Side-chain edits to a minibinder for a surface-adhesin E family protein

The target, a surface-adhesin E family protein from the Burkholderia cepacia complex, has this sequence: MSLLSMACLAEGQELFQLSNSGQQQRYLDVDSVKRLEDEQVDFAIRQISSRGYRPATASERVAISATEYVVDCRRNRWKSVKIRYITDEGKDVGHADVPAPDRTWNDIAPGGELETVRNKLCATG

The starting design is a helical minibinder of 84 residues: SLAKKYKKAVKEFLEALKKGDKKGAEKAIEKTKDNEEIADLMQELFVYHQVLPISEKRVKKIEKELDKVDTVEEIIEVLKKALQ

The site spans the target's strands and neighboring loops. The strands present polar side chains such as Gln24, Arg26 and Thr67 alongside Tyr69, Trp78 and Ile83, while a loop supplies Tyr53, Pro55 and Arg61. The binder lays helix 3 across this surface, and its helix 2 reaches target Ser21 and Gln23. All structures and binding effects described here are computed, not measured. Each variant is built on the best design so far, called the current lead, which at first is the starting design.

The first variant combines E26D and L52G. Binder Glu26, in helix 2, hydrogen-bonds to target Ser21 and the Gln24 backbone, while Leu52, in the loop after helix 3, rests against target Asp102. Predicted binding is about the same, so neither edit is kept. Asp26 bonds to target Gln24, and Gly52 only grazes target Trp78. Backbone hydrogen bonds from binder Gln50 and Val51 disappear, but new contacts, including a bond from binder His49 to target Asp102, may compensate.

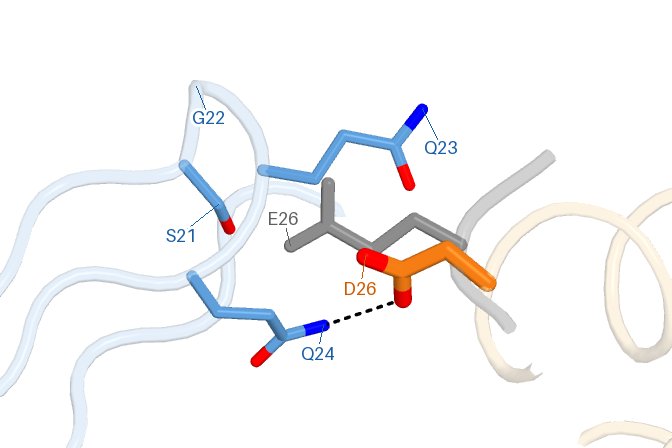
E26D beside target Ser21, Gln23 and Gln24, with the old side chain in gray, the new one in orange and target residues in blue. Dashes in these pictures mark polar contacts in a single prediction; some don't hold up in repeat predictions, and the text doesn't count them.

Next come K23H and D40R. Binder Lys23 touches target Ser21, and Asp40, in helix 3, lies against target Tyr53 and forms a salt bridge with Arg61. Predicted affinity decreases sharply. The variant cannot be placed reliably on the target, so its contacts are unknown. An arginine facing target Arg61 would plausibly turn attraction into repulsion, although K23H may also contribute.

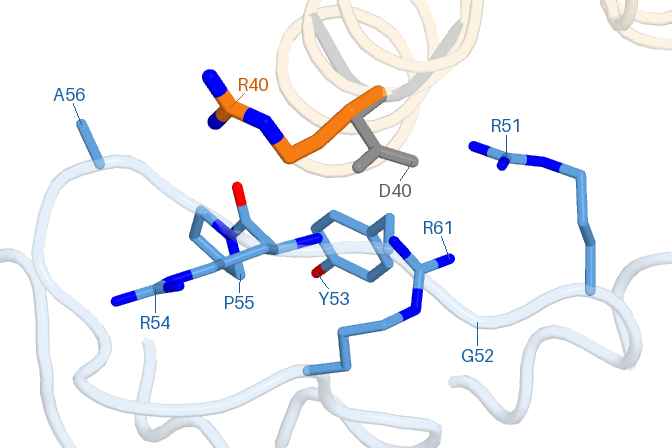
D40R near target Arg51, Tyr53 and Arg61, with the variant overlaid on the earlier design's pose.

Another variant pairs E26Q with E44Y. Binder Glu26 has its bonds to target Ser21 and Gln24, while Glu44, in helix 3, sits against target Tyr53 and Pro55 and hydrogen-bonds to the Ala56 backbone. The pair comes out far behind in the prediction, with no dependable binding geometry. A carboxylate is well suited to accepting a backbone hydrogen bond, and a bulky tyrosine probably cannot take its place, but the effects of the two edits are not separated.

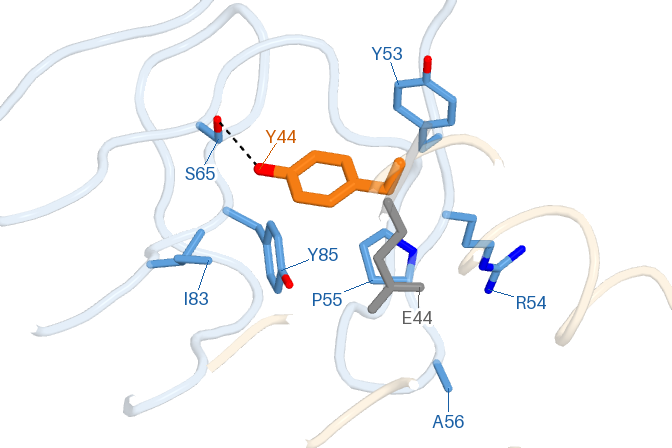
E44Y with target Tyr53, Pro55, Ala56 and Tyr85.

D40P and Q43E both fall in helix 3. Binder Asp40 pairs with target Arg61, and binder Gln43 hydrogen-bonds to target Gln24 and touches Tyr53. Together the edits are predicted to impair binding severely, and no trustworthy complex emerges. Proline removes the negative charge at position 40 and tends to distort helices, either of which could be responsible, as could the new charge at position 43.

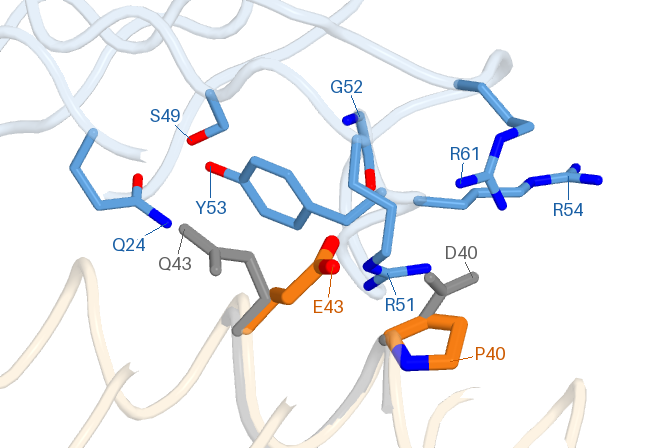
Q43E and D40P near target Gln24, Tyr53 and Arg61, superimposed on the earlier design's pose.

E36K and E44M replace two glutamates of helix 3. Binder Glu36 forms a salt bridge with target Arg61, and Glu44 holds the target loop at Ala56. Predicted binding is much weaker, and the binder's position is uncertain. Lysine may be repelled by target Arg61, while methionine offers length without the carboxylate's hydrogen bonding. The starting design remains the current lead.

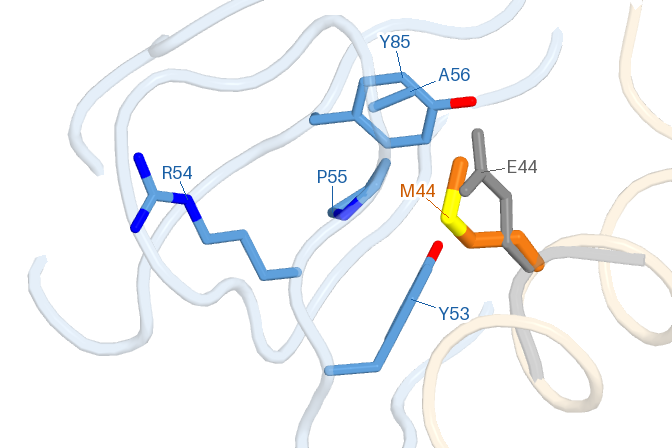
E44M near target Tyr53, Pro55 and Ala56, with the variant placed in the earlier design's pose.

F46L and Y48I exchange aromatic side chains in helix 3 for aliphatic ones. Binder Phe46 leans on target Gln24, and Tyr48 only brushes target Ile83 and Pro99. Predicted affinity increases, and both edits pass into the current lead. Leu46 still meets target Gln24, and Ile48 lightly touches target Ile83 and Tyr85, while the backbone hydrogen bonds of binder Gln50 and Val51 are lost. These contacts do not explain the gain.

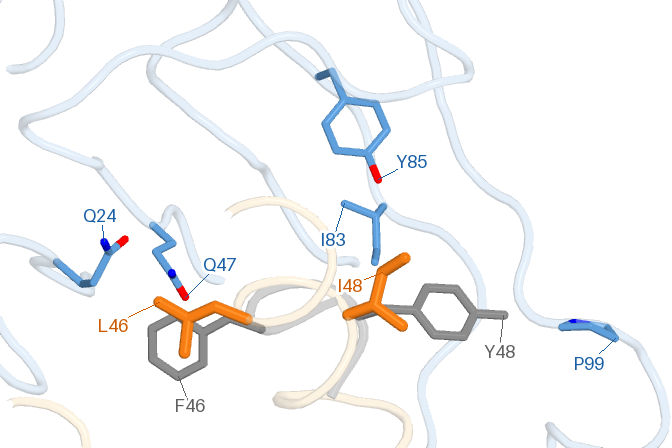
F46L and Y48I with target Gln24, Ile83, Tyr85 and Pro99.

V51N changes the end of helix 3, where the current lead's valine nestles among target Thr67, Tyr69, Ser80 and Ile83. This variant is predicted to bind far more tightly and becomes the current lead. The Asn51 side chain hydrogen-bonds to target Arg26, Gln47, Thr67 and Tyr69, its backbone bonds to Tyr69 and Ser80, and much of the packing survives. Binder Glu44 also gains a bond to target Tyr85. The likely reason is that this pocket is lined with polar groups, which an amide of roughly valine's size can satisfy as both donor and acceptor.

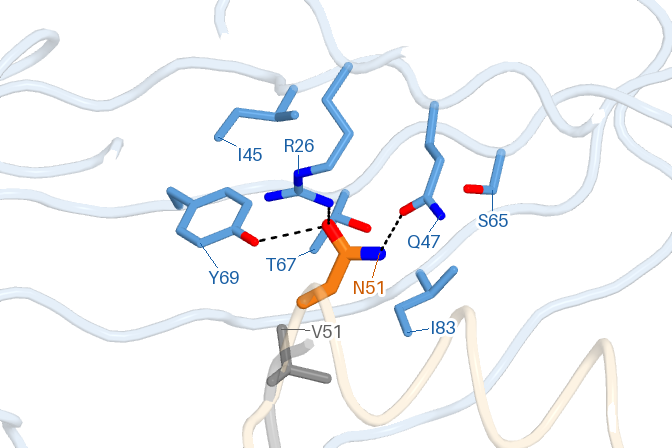
V51N among target Arg26, Gln47, Thr67, Tyr69 and Ile83.

A39T is then tried with E44K. Binder Ala39, in helix 3, scarcely reaches target Arg51, whereas Glu44 now bonds to both Ala56 and Tyr85 of the target. Predicted affinity decreases steeply, leaving no reliable picture of the complex. Lysine's charged amine cannot accept hydrogen bonds as glutamate does, making it the likelier cause, though threonine is also less favorable than alanine in a helix.

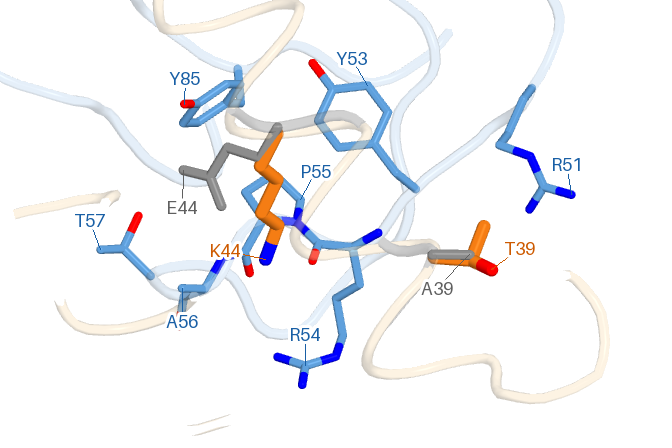
E44K and A39T near target Arg51, Tyr53, Ala56 and Tyr85, overlaid on the earlier design's pose.

The next variant carries V47F and L52E. Binder Val47, in helix 3, contacts target Gln47 and Tyr53, and Leu52 now lies against target Val98. It is predicted to bind much more weakly. Phe47 reaches target Ser65, Ile83 and Tyr85 but leaves Tyr53, and Glu52 touches target Pro101 close to the negatively charged Asp102. The salt bridge from binder Lys22 to target Glu113 also goes. Crowding by the ring, repulsion between the acids, or both could account for the loss.

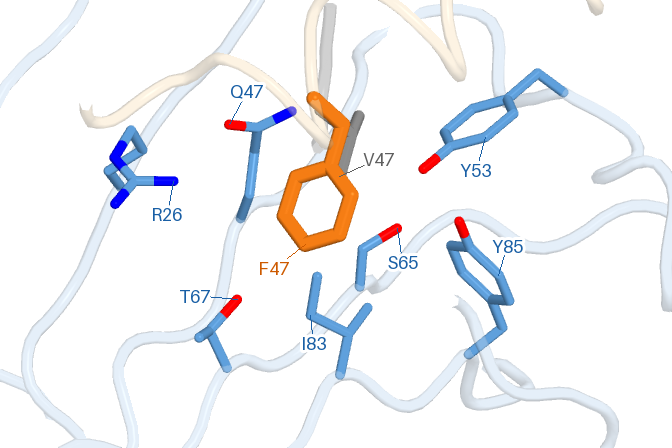
V47F with target Gln47, Tyr53, Ser65, Ile83 and Tyr85.

Q43L replaces a binder glutamine that hydrogen-bonds to target Gln24 and Ser49 and rests on Tyr53. Predicted affinity is essentially unchanged, and the current lead keeps Gln43. Leu43 lies against target Arg51 and Tyr53, so nonpolar contact may roughly repay the lost hydrogen bonds in this setting.

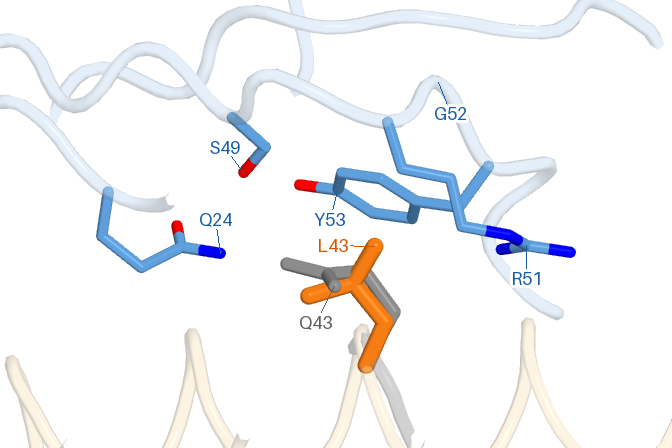
Q43L with target Gln24, Ser49, Arg51 and Tyr53.

N51W puts tryptophan in place of the binder asparagine that bonds to target Arg26, Gln47, Thr67 and Tyr69. The edit is predicted to impair binding greatly. Trp51 spreads over a broad patch that includes target Leu18, Ile45, Trp78 and Leu114, but hydrogen-bonds only to Tyr69. As with valine, hydrophobic contact appears to be a poor substitute for the polar network.

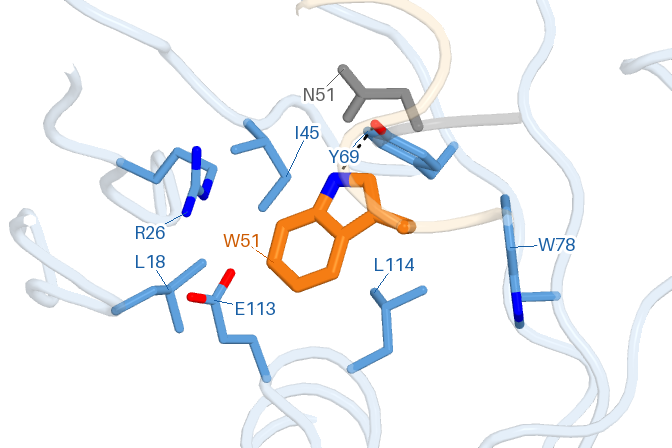
N51W among target Leu18, Arg26, Tyr69 and Trp78, with the old binder overlaid on the new pose.

D40A alters the binder aspartate that pairs with target Arg61, touches Tyr53 and, in the current lead, bonds to the Arg54 backbone. The variant comes out far behind in the prediction and has no well-defined placement. Alanine suits a helix and adds neither bulk nor charge, so this single edit suggests that the aspartate's own interactions matter. Their removal would also fit the earlier arginine and proline variants.

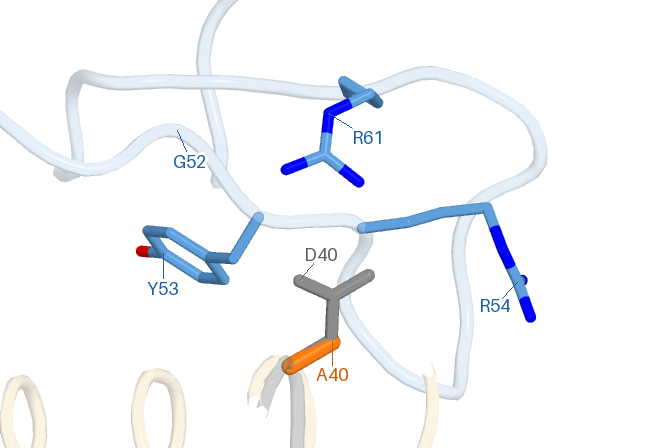
D40A near target Tyr53, Arg54 and Arg61, superimposed on the earlier design's pose.

R58H lies in helix 4, where binder Arg58 makes only glancing contact with target Asp102. Predicted binding stays about level, and the edit is not carried forward. His58 finds no lasting partner, and binder Pro53 loses touch with target Trp78. Position 58 seems to contribute little in this design.

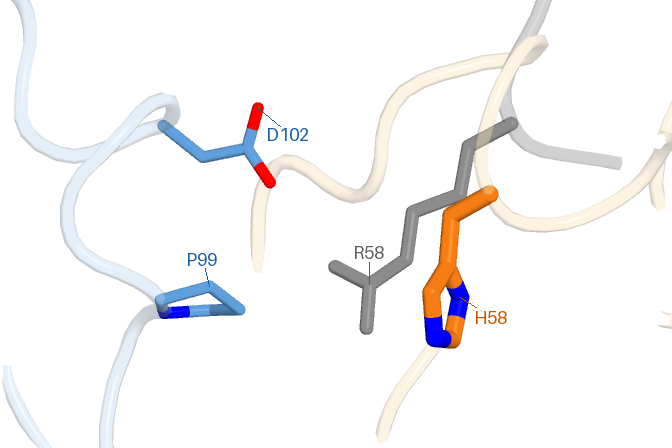
R58H with target Pro99 and Asp102.

E44D keeps the charge and shortens the side chain by one carbon. Binder Glu44 fits against target Tyr53, Pro55 and Tyr85, bonding to Tyr85 and the Ala56 backbone. Predicted binding is far weaker. Asp44 retains those bonds but packs only against Pro55, and binder Asn51 loses its bonds to target Gln47 and Thr67. The shorter side chain may shift the helix to reach its partners, disturbing the pocket two turns away. Every replacement tried here fits a need for both the carboxylate and glutamate's reach.

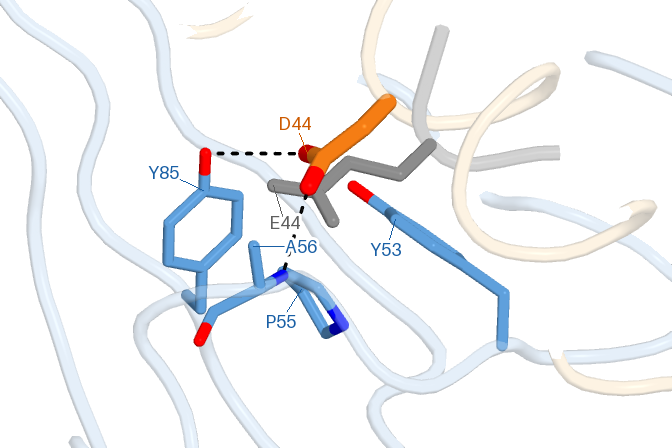
E44D with target Tyr53, Pro55, Ala56 and Tyr85.

I29R and L83F sit at the rim of the interface. Binder Ile29, in helix 2, skims target Arg51, and Leu83, in helix 5, just reaches target Ala56. The prediction shows little difference, so the current lead stands. Arg29 brings positive charge near target Arg51, and Phe83 hardly meets target Asp97. Helix 2 loses contacts with target Ser21 and Glu113, perhaps offset by new packing of helix 3 against target Arg54 and Ala56.

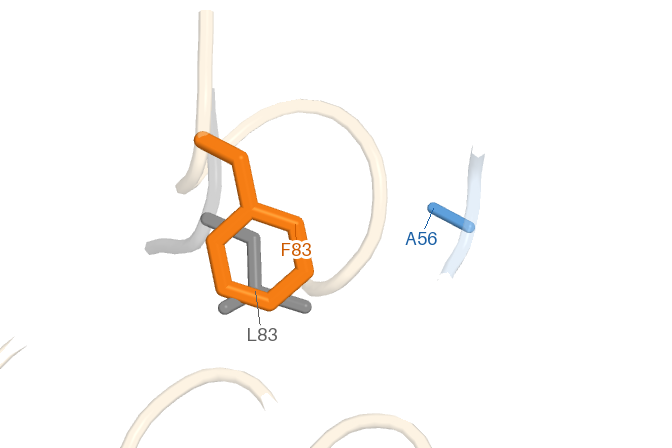
L83F with target Ala56.

E26A is combined with L52M. Binder Glu26 bonds to target Ser21 and the Gln24 backbone and touches Gln23, while Leu52 contacts target Val98. The pair is predicted to improve binding, and both edits join the current lead. Ala26 keeps only the Gln23 contact, and Met52 extends across target Ile83, Asp97 and Val98. Binder Gln50 takes over from Gln43 in bonding to target Gln24, and binder Lys22 loses its salt bridge. Flexible methionine may fit this patch better than leucine, but neither edit can be credited alone.

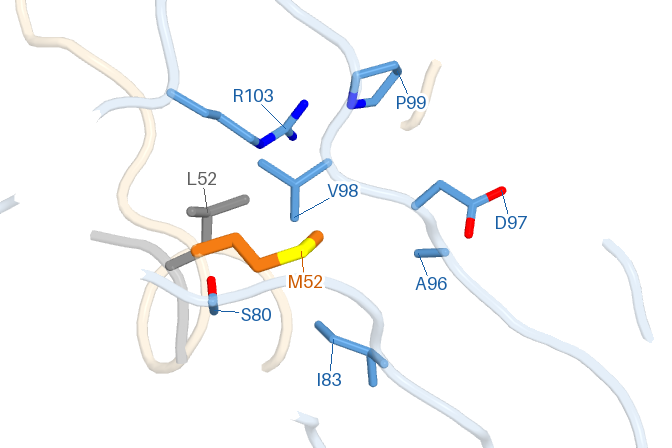
L52M with target Ile83, Asp97 and Val98.

Q43L returns on this new background, where binder Gln43 lies against target Arg51 and Tyr53 without its former hydrogen bonds. This time predicted affinity decreases, and glutamine stays. Leu43 touches the same residues, but the bond from binder Gln50 to target Gln24 disappears. The earlier lead had no such bond to lose, which may explain why the same edit was neutral there.

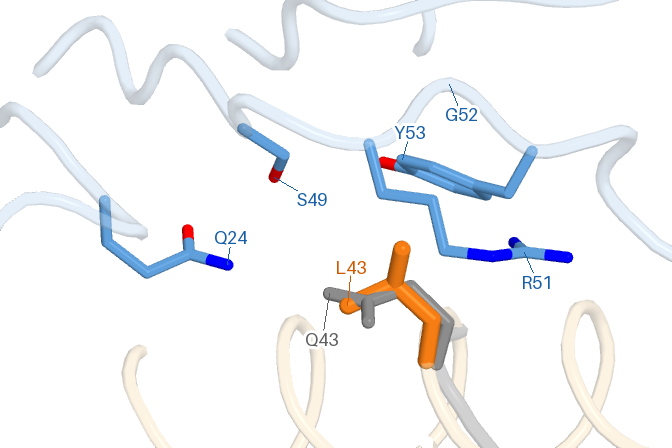
Q43L in the design carrying Ala26 and Met52, with target Gln24, Ser49, Arg51 and Tyr53.

The best design overall carries E26A, F46L, Y48I, V51N and L52M. It comes out far ahead of the starting design in the prediction, and its interface is modelled with confidence.

Its sequence is: SLAKKYKKAVKEFLEALKKGDKKGAAKAIEKTKDNEEIADLMQELLVIHQNMPISEKRVKKIEKELDKVDTVEEIIEVLKKALQ

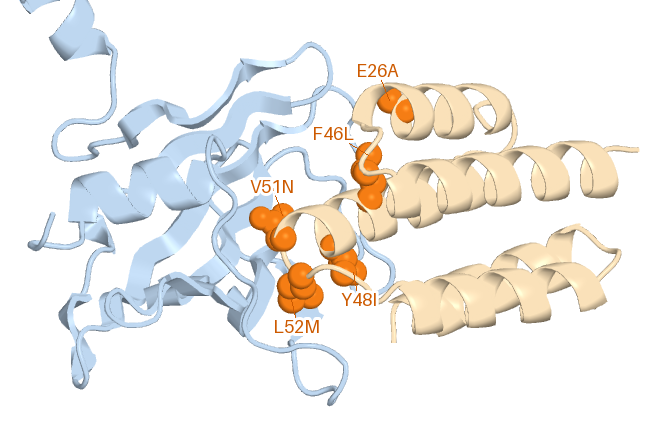
The whole final complex, with the target in pale blue, the binder in pale orange and side chains that differ from the start as orange spheres.

For this target, the predictions favor a helix held by precisely placed polar side chains. Binder position 40 calls for aspartate, which in the final model pairs with target Arg51 and Arg61 and bonds to the Arg54 backbone. Position 44 calls for glutamate, long enough to pack against target Tyr53 while bonding to Ala56 and Tyr85. Position 51 does best with asparagine, a compact amide that engages target Arg26, Gln47, Thr67 and Tyr69. Single edits support each of these choices.

Around them, the predictions favor moderately sized nonpolar binder residues: Leu46, Val47, Ile48 and Met52. That evidence comes from paired edits and is less certain, as is the case for keeping Glu36 opposite target Arg61. Glutamine is the safer choice at binder position 43, while the hydrogen bonds of Glu26 appear dispensable. The changes to avoid, as modelled, are removing or reversing the negative charges at binder positions 40 and 44, shortening Glu44, and putting a large aromatic ring at position 51. Proline within helix 3, phenylalanine at position 47 and an acid near target Asp102 are also suspect, although each appears only alongside another edit.